# Editing a minibinder against a Streptomyces aminoglycoside 2'-N-acetyltransferase

The target is aminoglycoside 2'-N-acetyltransferase from Streptomyces sp. PT12.

Target sequence: MTEVRTAHTADLDPATLAAVRALLHQAFDGDLGDLDWEHALGGMHALAYADGELVGHASVVQRRVLHGGRSLRTGYVEGVGVRHDQRGRGHGAALMAALERVIRGAYDLGALSTTESARALYMSRGWLSWQGPTFALTPLGIVRTEEEDDGVYVLPVTARLDIEGELVCDWRDGDVW

Starting minibinder: GIDYDRFKTHEEAFRYFAREIKEALRNGRYEEAQELLRDFYKYMRFKGASKYEYMKYVRMMREEIAKV

Here is the predicted structure of the unmutated complex.
């Protein structure tokens, strides 16, 4: 019984944002830093409730991703977390379903970075593992992000993607993918 | 291929890779260091509980390499 609500960051009150941040902090065992939190803001949030309690979060923010000589309007997924005692109950899938509607309606593709622990969630929903090299567009030029190889997943909408080609994300402070 | 059960903890794996990479770099074995670094990325991304834990170890490895 997952109820999912969506809202832009601007429409969430400070108490709700604080509760989301606390949920993610606990879900990730304190490994979510200040910049990781910042990366989840400024777009659309999906909030999962079970029995009136906040149990999960995911957000999508706009980024620009370069591929094939084009700058693609990208729905970049961040802060996907479910309260530890609520995992395995379909909340992650419900959150992603809500964000995928946003991505299909507003973006050329979705994108995200993850580890093996969440791979099954995304693959089961039709996200594709990026096979080619990843890069970031930095103030000093385009740089290789070998540490993100095999960790980036995409959901094509209108973009035509060569998944063995180059993928370049735009710049942000902190971890760029 | 990589033995993803080689180490009991992520900290043990990190220490192993950091030691081997720094040794290779100190001895001018740069191709070996690159291969070890790619293996480190693959191992830790596979074992990582989250992208945030994974990137914590990546940042720690950058710091270790910078000491050489």
């Amino acid at each position: 019984m997952t109820e999912v609500r969506t809202a832009h960051t601007a429409d969430l009150d400070p108490a709700t944002l604080a509760a989301v941040r606390a949920l993610l902090h606990q879900a990730f065992d304190g490994d979510l830093g200040d910049l990781d939190w910042e990366h989840a803001l400024g777009g659309m949030h999906a909030l999962a409730y079970a029995d009136g309690e906040l149990v999960g979060h995911a957000s999508v923010v706009q980024r620009r991703v370069l591929h094939g000589g084009r700058s693609l309007r990208t729905g970049y997924v961040e802060g996907v977390g479910v309260r530890h005692d609520q995992r395995g109950r379909g909340h992650g899938a419900a959150l992603m379903a809500a964000l995928e509607r946003v991505i299909r309606g507003a973006y050329d593709l979705g994108a995200l970075s993850t580890t093996e622990s969440a791979r099954a969630l995304y693959m089961s929903r039709g996200w594709l593992s990026w096979q080619g090299p990843t890069f970031a567009l930095t103030p000093l030029g385009i740089v290789r992000t070998e540490e993100e190889d095999d960790g980036v997943y995409v959901l094509p909408v209108t973009a035509r993607l060569d998944i063995e080609g180059e993928l370049v994300c735009d710049w942000r402070d902190g971890d760029v993918w | 291929g990589i033995d993803y059960d080689r180490f009991k903890t992520h900290e043990e794996a990190f220490r192993y890779f950091a030691r081997e990479i720094k040794e290779a770099l100190r001895n001018g074995r740069y191709e070996e260091a690159q291969e070890l670094l790619r293996d480190f990325y693959k191992y830790m991304r596979f074992k990582g509980a989250s992208k945030y834990e994974y990137m914590k170890y990546v940042r720690m490895m950058r710091e270790e390499i910078a000491k050489v």

Nothing here is measured: the structures are computed, and each effect on binding reflects a prediction model's judgment of the interface.

## H10P

H10P is predicted to impair binding severely. Neither histidine nor proline at this position in the binder's first helix makes a lasting target contact, yet the binder docks differently. Proline lacks a backbone amide hydrogen, so it may disturb the fold, but the contacts offer no explanation.

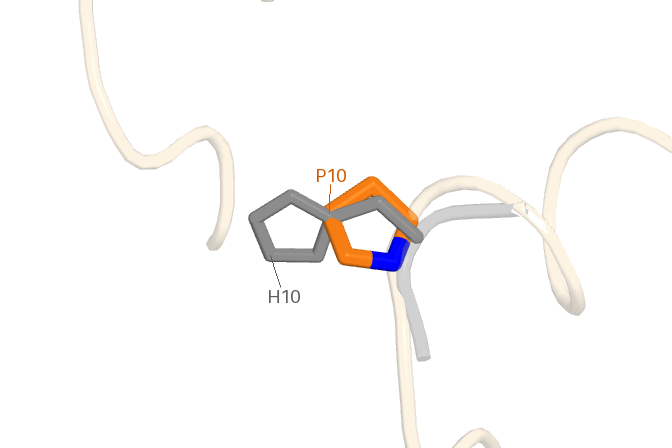
H10P, with the old binder laid onto the new pose and no target residue near enough to draw; old side chains are gray, new ones orange and target residues, where present, blue. In every panel, a dashed line is a polar contact in that particular model; the text goes by what most predictions agree on, which may be fewer bonds.

## E53N and R59H

Together, E53N and R59H, both in the third helix, are predicted to impair binding sharply. Asn53 removes a like-charge pairing with the target's Asp31, but His59 gives up the salt bridge to its Asp175. The pose shifts, and the binder's Arg45, Gly48 and Lys51 also lose contacts. The broken bridge is a plausible cause, though the changes are not separated.

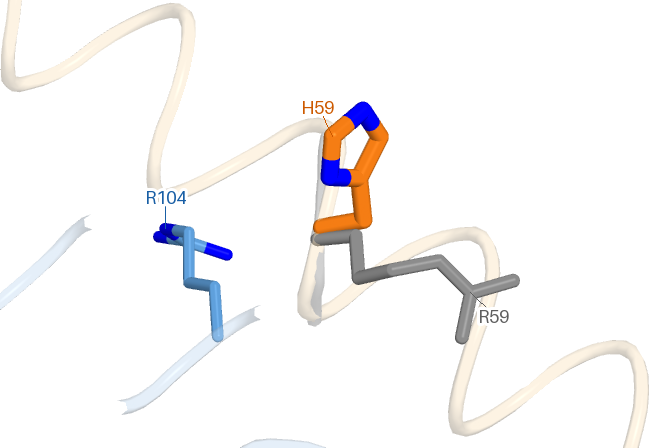
R59H beside the target's Arg104, with the old binder laid onto the new pose.

## Y52D and V58N

A variant with Y52D and V58N is predicted to impair binding greatly. In the third helix, Tyr52 lies against the target's Phe28, Asp31, Leu32 and Asp36, and Val58 against its Glu147. Aspartate probably suits that partly greasy, partly acidic pocket poorly. The binder docks differently, with Asp52 unengaged and Asn58 hydrogen-bonded to the target backbone at Pro156 and Val157.

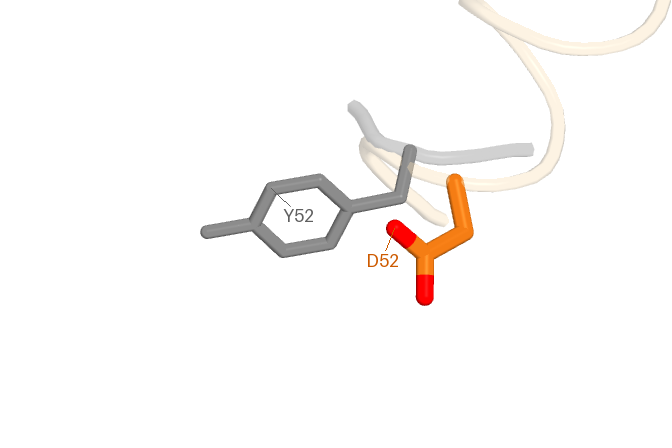
Y52D, with the old binder laid onto the new pose and no target residue within drawing range.

## A49P

A49P is predicted to leave binding essentially unchanged. In the loop between the second and third helices, Pro49 keeps alanine's backbone hydrogen bond to the target's Ser117 and adds one to its Thr115, which the binder's Gly48 loses. The binder's Lys51 gains a bond to the backbone of the target's Ser113. The loop seems to tolerate proline, but the starting design remains the running best.

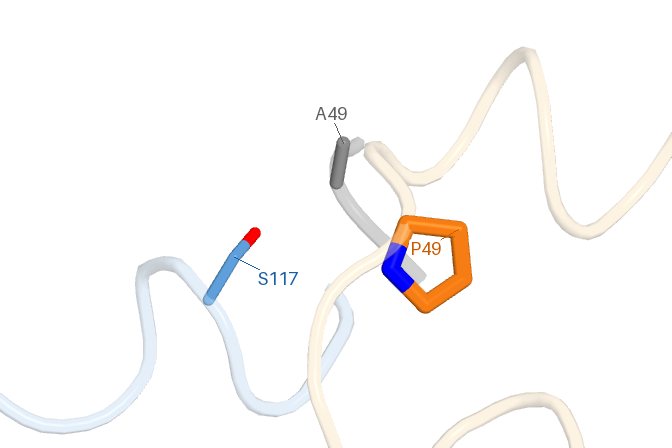
A49P beside the target's Ser117.

## K56Y

With K56Y, the change is predicted to impair binding. Lys56, in the third helix, forms a salt bridge with the target's Asp31. Tyr56 finds no stable partner and the pose changes, suggesting that the charge pair helps orient the helix.

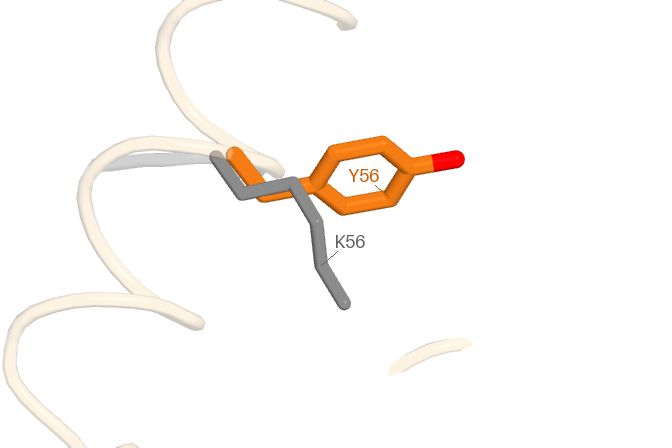
K56Y, with the old binder laid onto the new pose and no target residue nearby.

## Y52I and V58I

The pairing of Y52I and V58I is predicted to impair binding markedly. In a different pose, Ile52 makes none of tyrosine's pocket contacts, and Ile58 meets the target's Pro156 instead of Glu147. Hydrophobicity alone may not replace a broad aromatic ring, although both variants at position 52 also alter Val58.

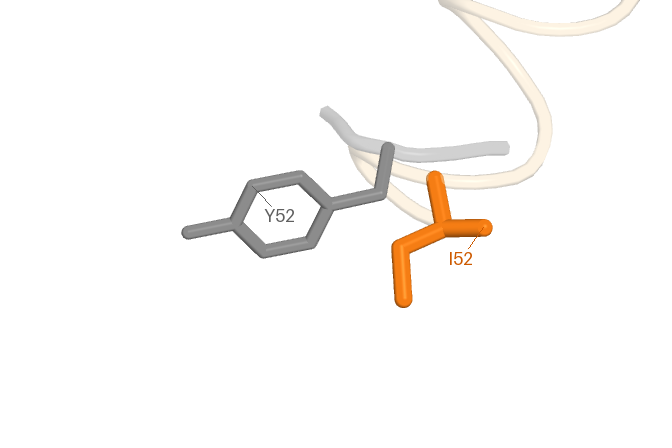
Y52I, with the old binder laid onto the new pose and no target residue close enough to show.

## S50I and K56R

Combined, S50I and K56R are predicted to impair binding heavily. The loop's Ser50 normally rests against the target's Phe28 while Lys56 pairs with its Asp31, but this variant has no reliable pose. Arginine keeps the charge, so crowding by isoleucine is a tempting explanation, but either change could be responsible.

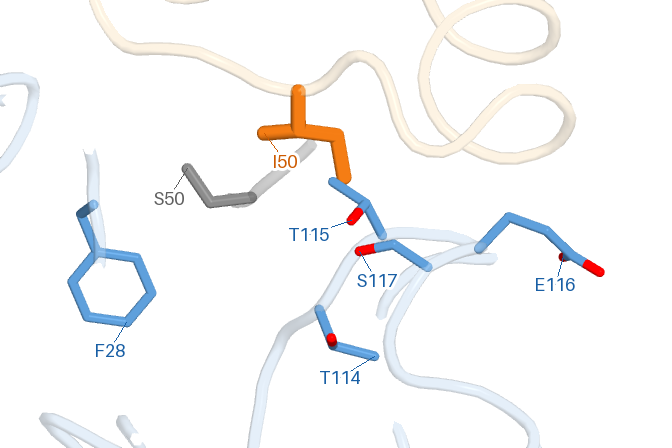
S50I laid onto the earlier pose, among the target's Phe28, Thr114, Thr115, Glu116 and Ser117.

## K51V and K56M

K51V with K56M is predicted to impair binding severely. Lys51, early in the third helix, forms a salt bridge with the target's Glu78, lies against its Ser113 and hydrogen-bonds to its Trp177 backbone, despite the target's Arg172 nearby. Lys56 supplies the Asp31 bridge. With both charges gone, the binder relocates: Val51 only grazes the target's Arg160, and Met56 has no lasting partner.

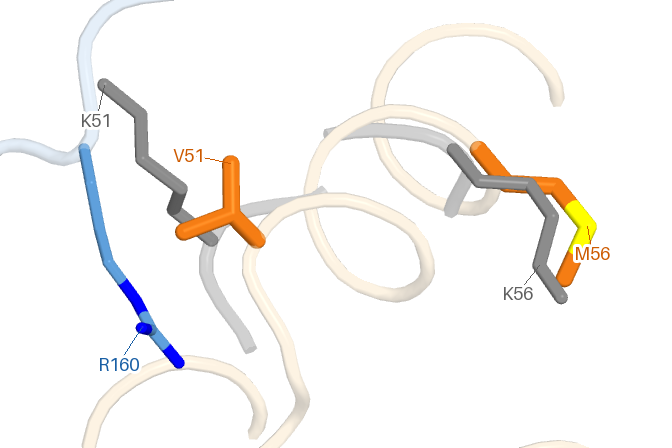
K51V and K56M, with the old binder laid onto the new pose and the target's Arg160 drawn.

## R45L and F46D

Introducing R45L and F46D into the second helix is predicted to impair binding greatly. Arg45 forms a salt bridge with the target's Glu148, hydrogen-bonds to the backbone at Thr114, Glu116 and Glu147, and touches Thr115 and Gly151. Leucine's side chain can make no such polar bonds, and Asp46 would put an acid where Phe46 meets the target's Glu116. In the resulting pose, Leu45 sits against the target's Arg160 and Asp46 is unengaged.

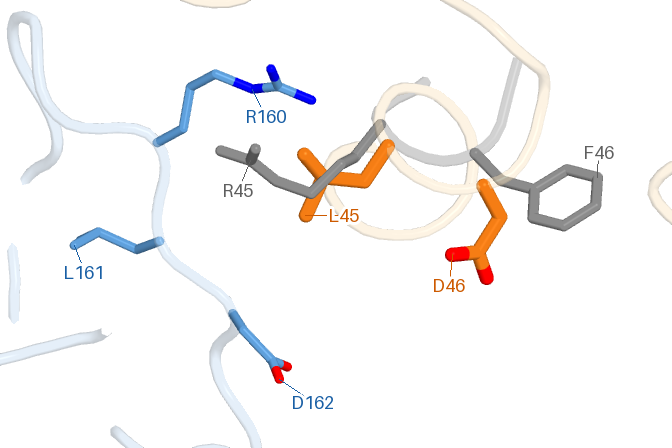
R45L and F46D, with the old binder laid onto the new pose, near the target's Arg160, Leu161 and Asp162.

## R45E

R45E, on its own, is predicted to impair binding. The arginine's network disappears, and the binder moves, leaving Glu45 against the target's like-charged Asp162. As with leucine, the likely problem is the loss of a positive hydrogen-bond donor among carboxylates and backbone carbonyls.

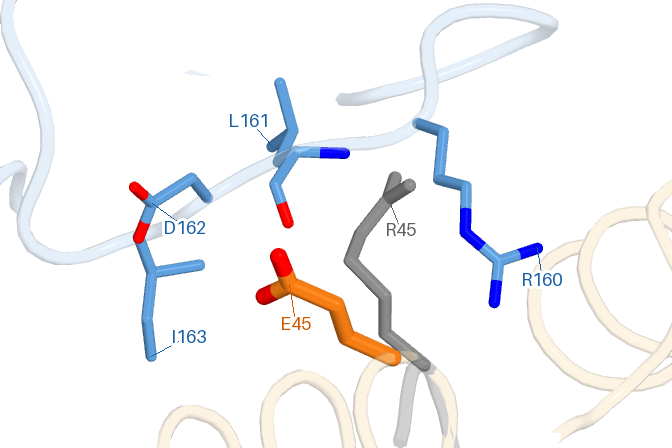
R45E, with the old binder laid onto the new pose, near the target's Arg160, Leu161, Asp162 and Ile163.

## Q34R and F46K

Together, Q34R and F46K, both in the second helix, are predicted to improve binding. Lys46 still lies against the target's Glu116 and now forms a salt bridge with it, while the binder's Arg45 trades packing against the target's Thr115 for packing against its Glu148. Position 34 has no lasting contact as either residue. The new bridge is a plausible contributor, but Arg34 could help through overall charge, so neither earns sole credit. This variant becomes the running best.

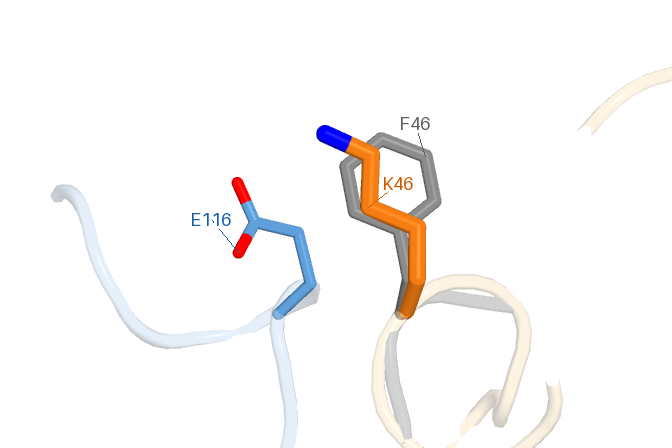
F46K beside the target's Glu116.

## R59L and R62K

On that new background, R59L with R62K is predicted to impair binding sharply. These third-helix arginines form salt bridges with the target's Asp175 and Glu147, respectively. Leucine cannot keep the first and lysine may not reproduce the second; the variant yields no dependable pose.

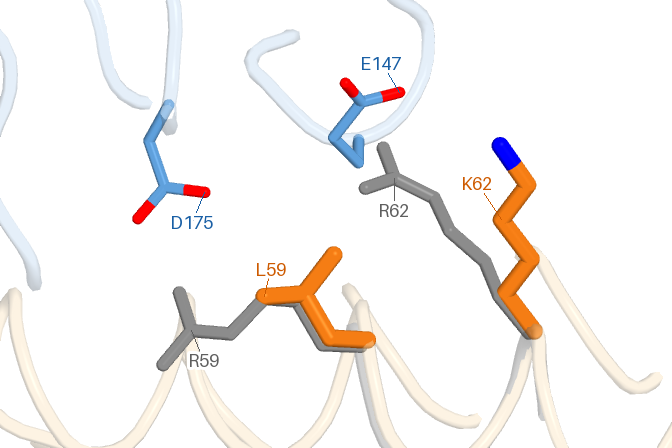
R62K and R59L laid onto the earlier pose, with the target's Glu147 and Asp175.

## K51Y

The single change K51Y is predicted to impair binding drastically, and the binder can no longer be placed with confidence. Like valine, tyrosine lacks the ammonium group that serves the target's Glu78 and Trp177 backbone, suggesting that this site needs a slender, positive side chain.

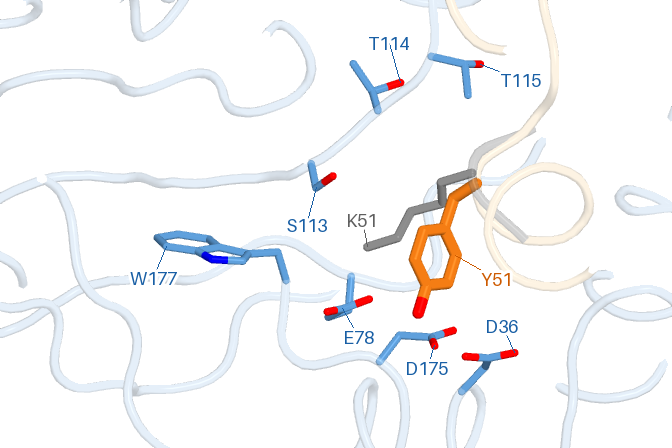
K51Y laid onto the earlier pose, with target residues including Glu78, Ser113 and Trp177.

## R59K

R59K is predicted to impair binding severely. Although the charge survives, no trustworthy pose emerges. The bridge to the target's Asp175 may depend on arginine's longer reach or its forked guanidinium group, which would also fit the histidine and leucine variants.

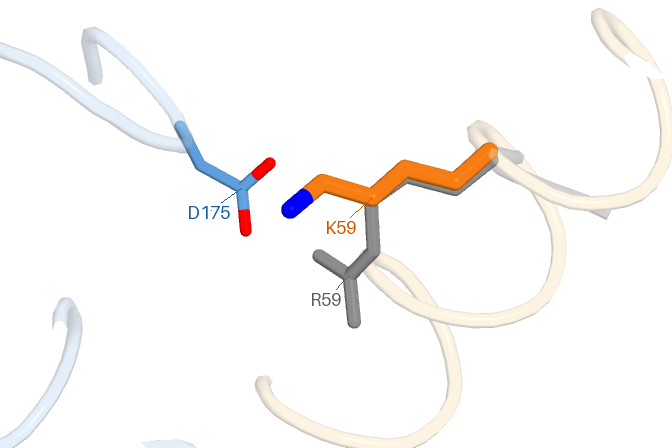
R59K laid onto the earlier pose, beside the target's Asp175.

## R59P

R59P is predicted to impair binding greatly, again without a reliable pose. Proline cannot form the bridge to the target's Asp175 and may also kink the third helix, though the lysine result suggests that losing arginine is enough.

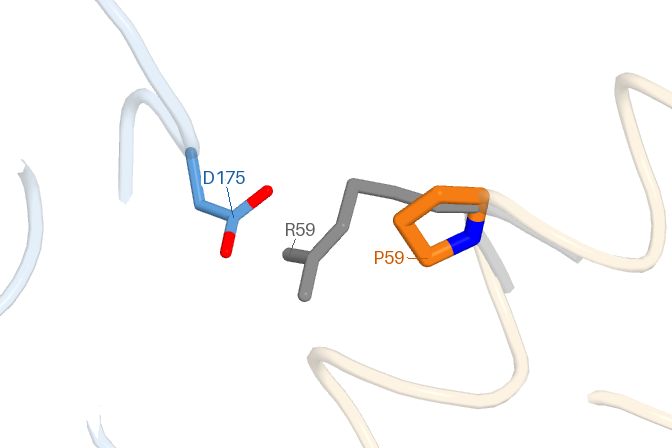
R59P laid onto the earlier pose, with the target's Asp175.

## G48A

In the loop, G48A is predicted to improve binding. Glycine's backbone hydrogen bond to the target's Thr115 gives way to a light touch on Thr115 and Ser117, and the binder's Arg45 stops packing against the target's Glu148 while keeping the salt bridge. These contacts do not explain the gain; perhaps alanine stiffens the loop. The change is kept.

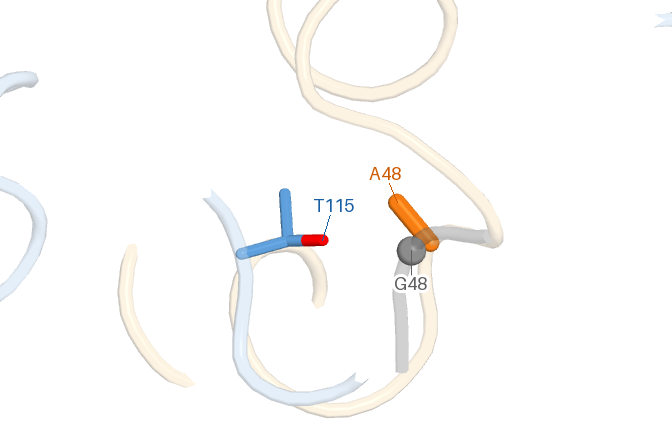
G48A beside the target's Thr115.

## The final design

The best design overall carries Q34R, F46K and G48A. It is predicted to improve binding greatly over the start, with a confidently modelled interface. Here the binder's Arg38 also pairs with the target's Glu146, while Lys46 touches the target's Glu116 without a clear salt bridge, so that bridge remains uncertain.

Final sequence: GIDYDRFKTHEEAFRYFAREIKEALRNGRYEEARELLRDFYKYMRKKAASKYEYMKYVRMMREEIAKV

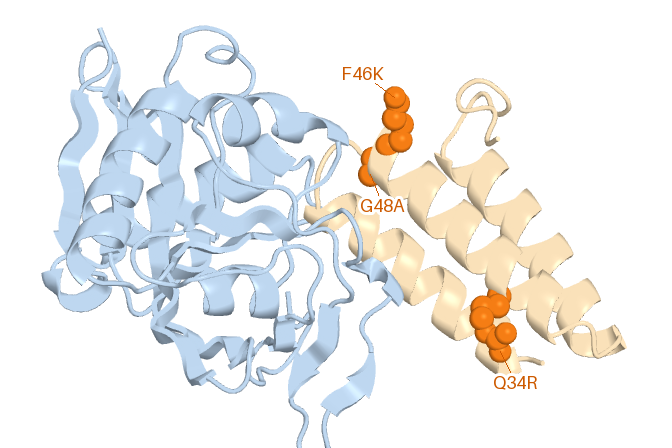
The final complex, with the target pale blue, the binder pale orange and the side chains changed by Q34R, F46K and G48A as orange spheres.

## What this target wants

The predictions favor positive side chains placed precisely against an acidic surface. Single changes support the binder's Arg45 at the target's Glu148 and nearby backbone, Lys51 at Glu78, Lys56 at Asp31, and Arg59 at Asp175, where even lysine does not substitute. Paired changes, less conclusively, favor keeping the binder's aromatic Tyr52 in the target's Phe28 and Leu32 pocket, a small Ser50 beside it, and Val58 and Arg62 against the target's Glu147. The binder's Tyr41, Tyr54 and Met55 also rest on that glutamate but are untested.

The predicted gains come from Arg34 with Lys46, and from alanine at loop position 48. The models disfavor removing the established salt bridges, introducing acids at the interface, and placing proline at helical positions 10 or 59, although the loop accepts it at 49.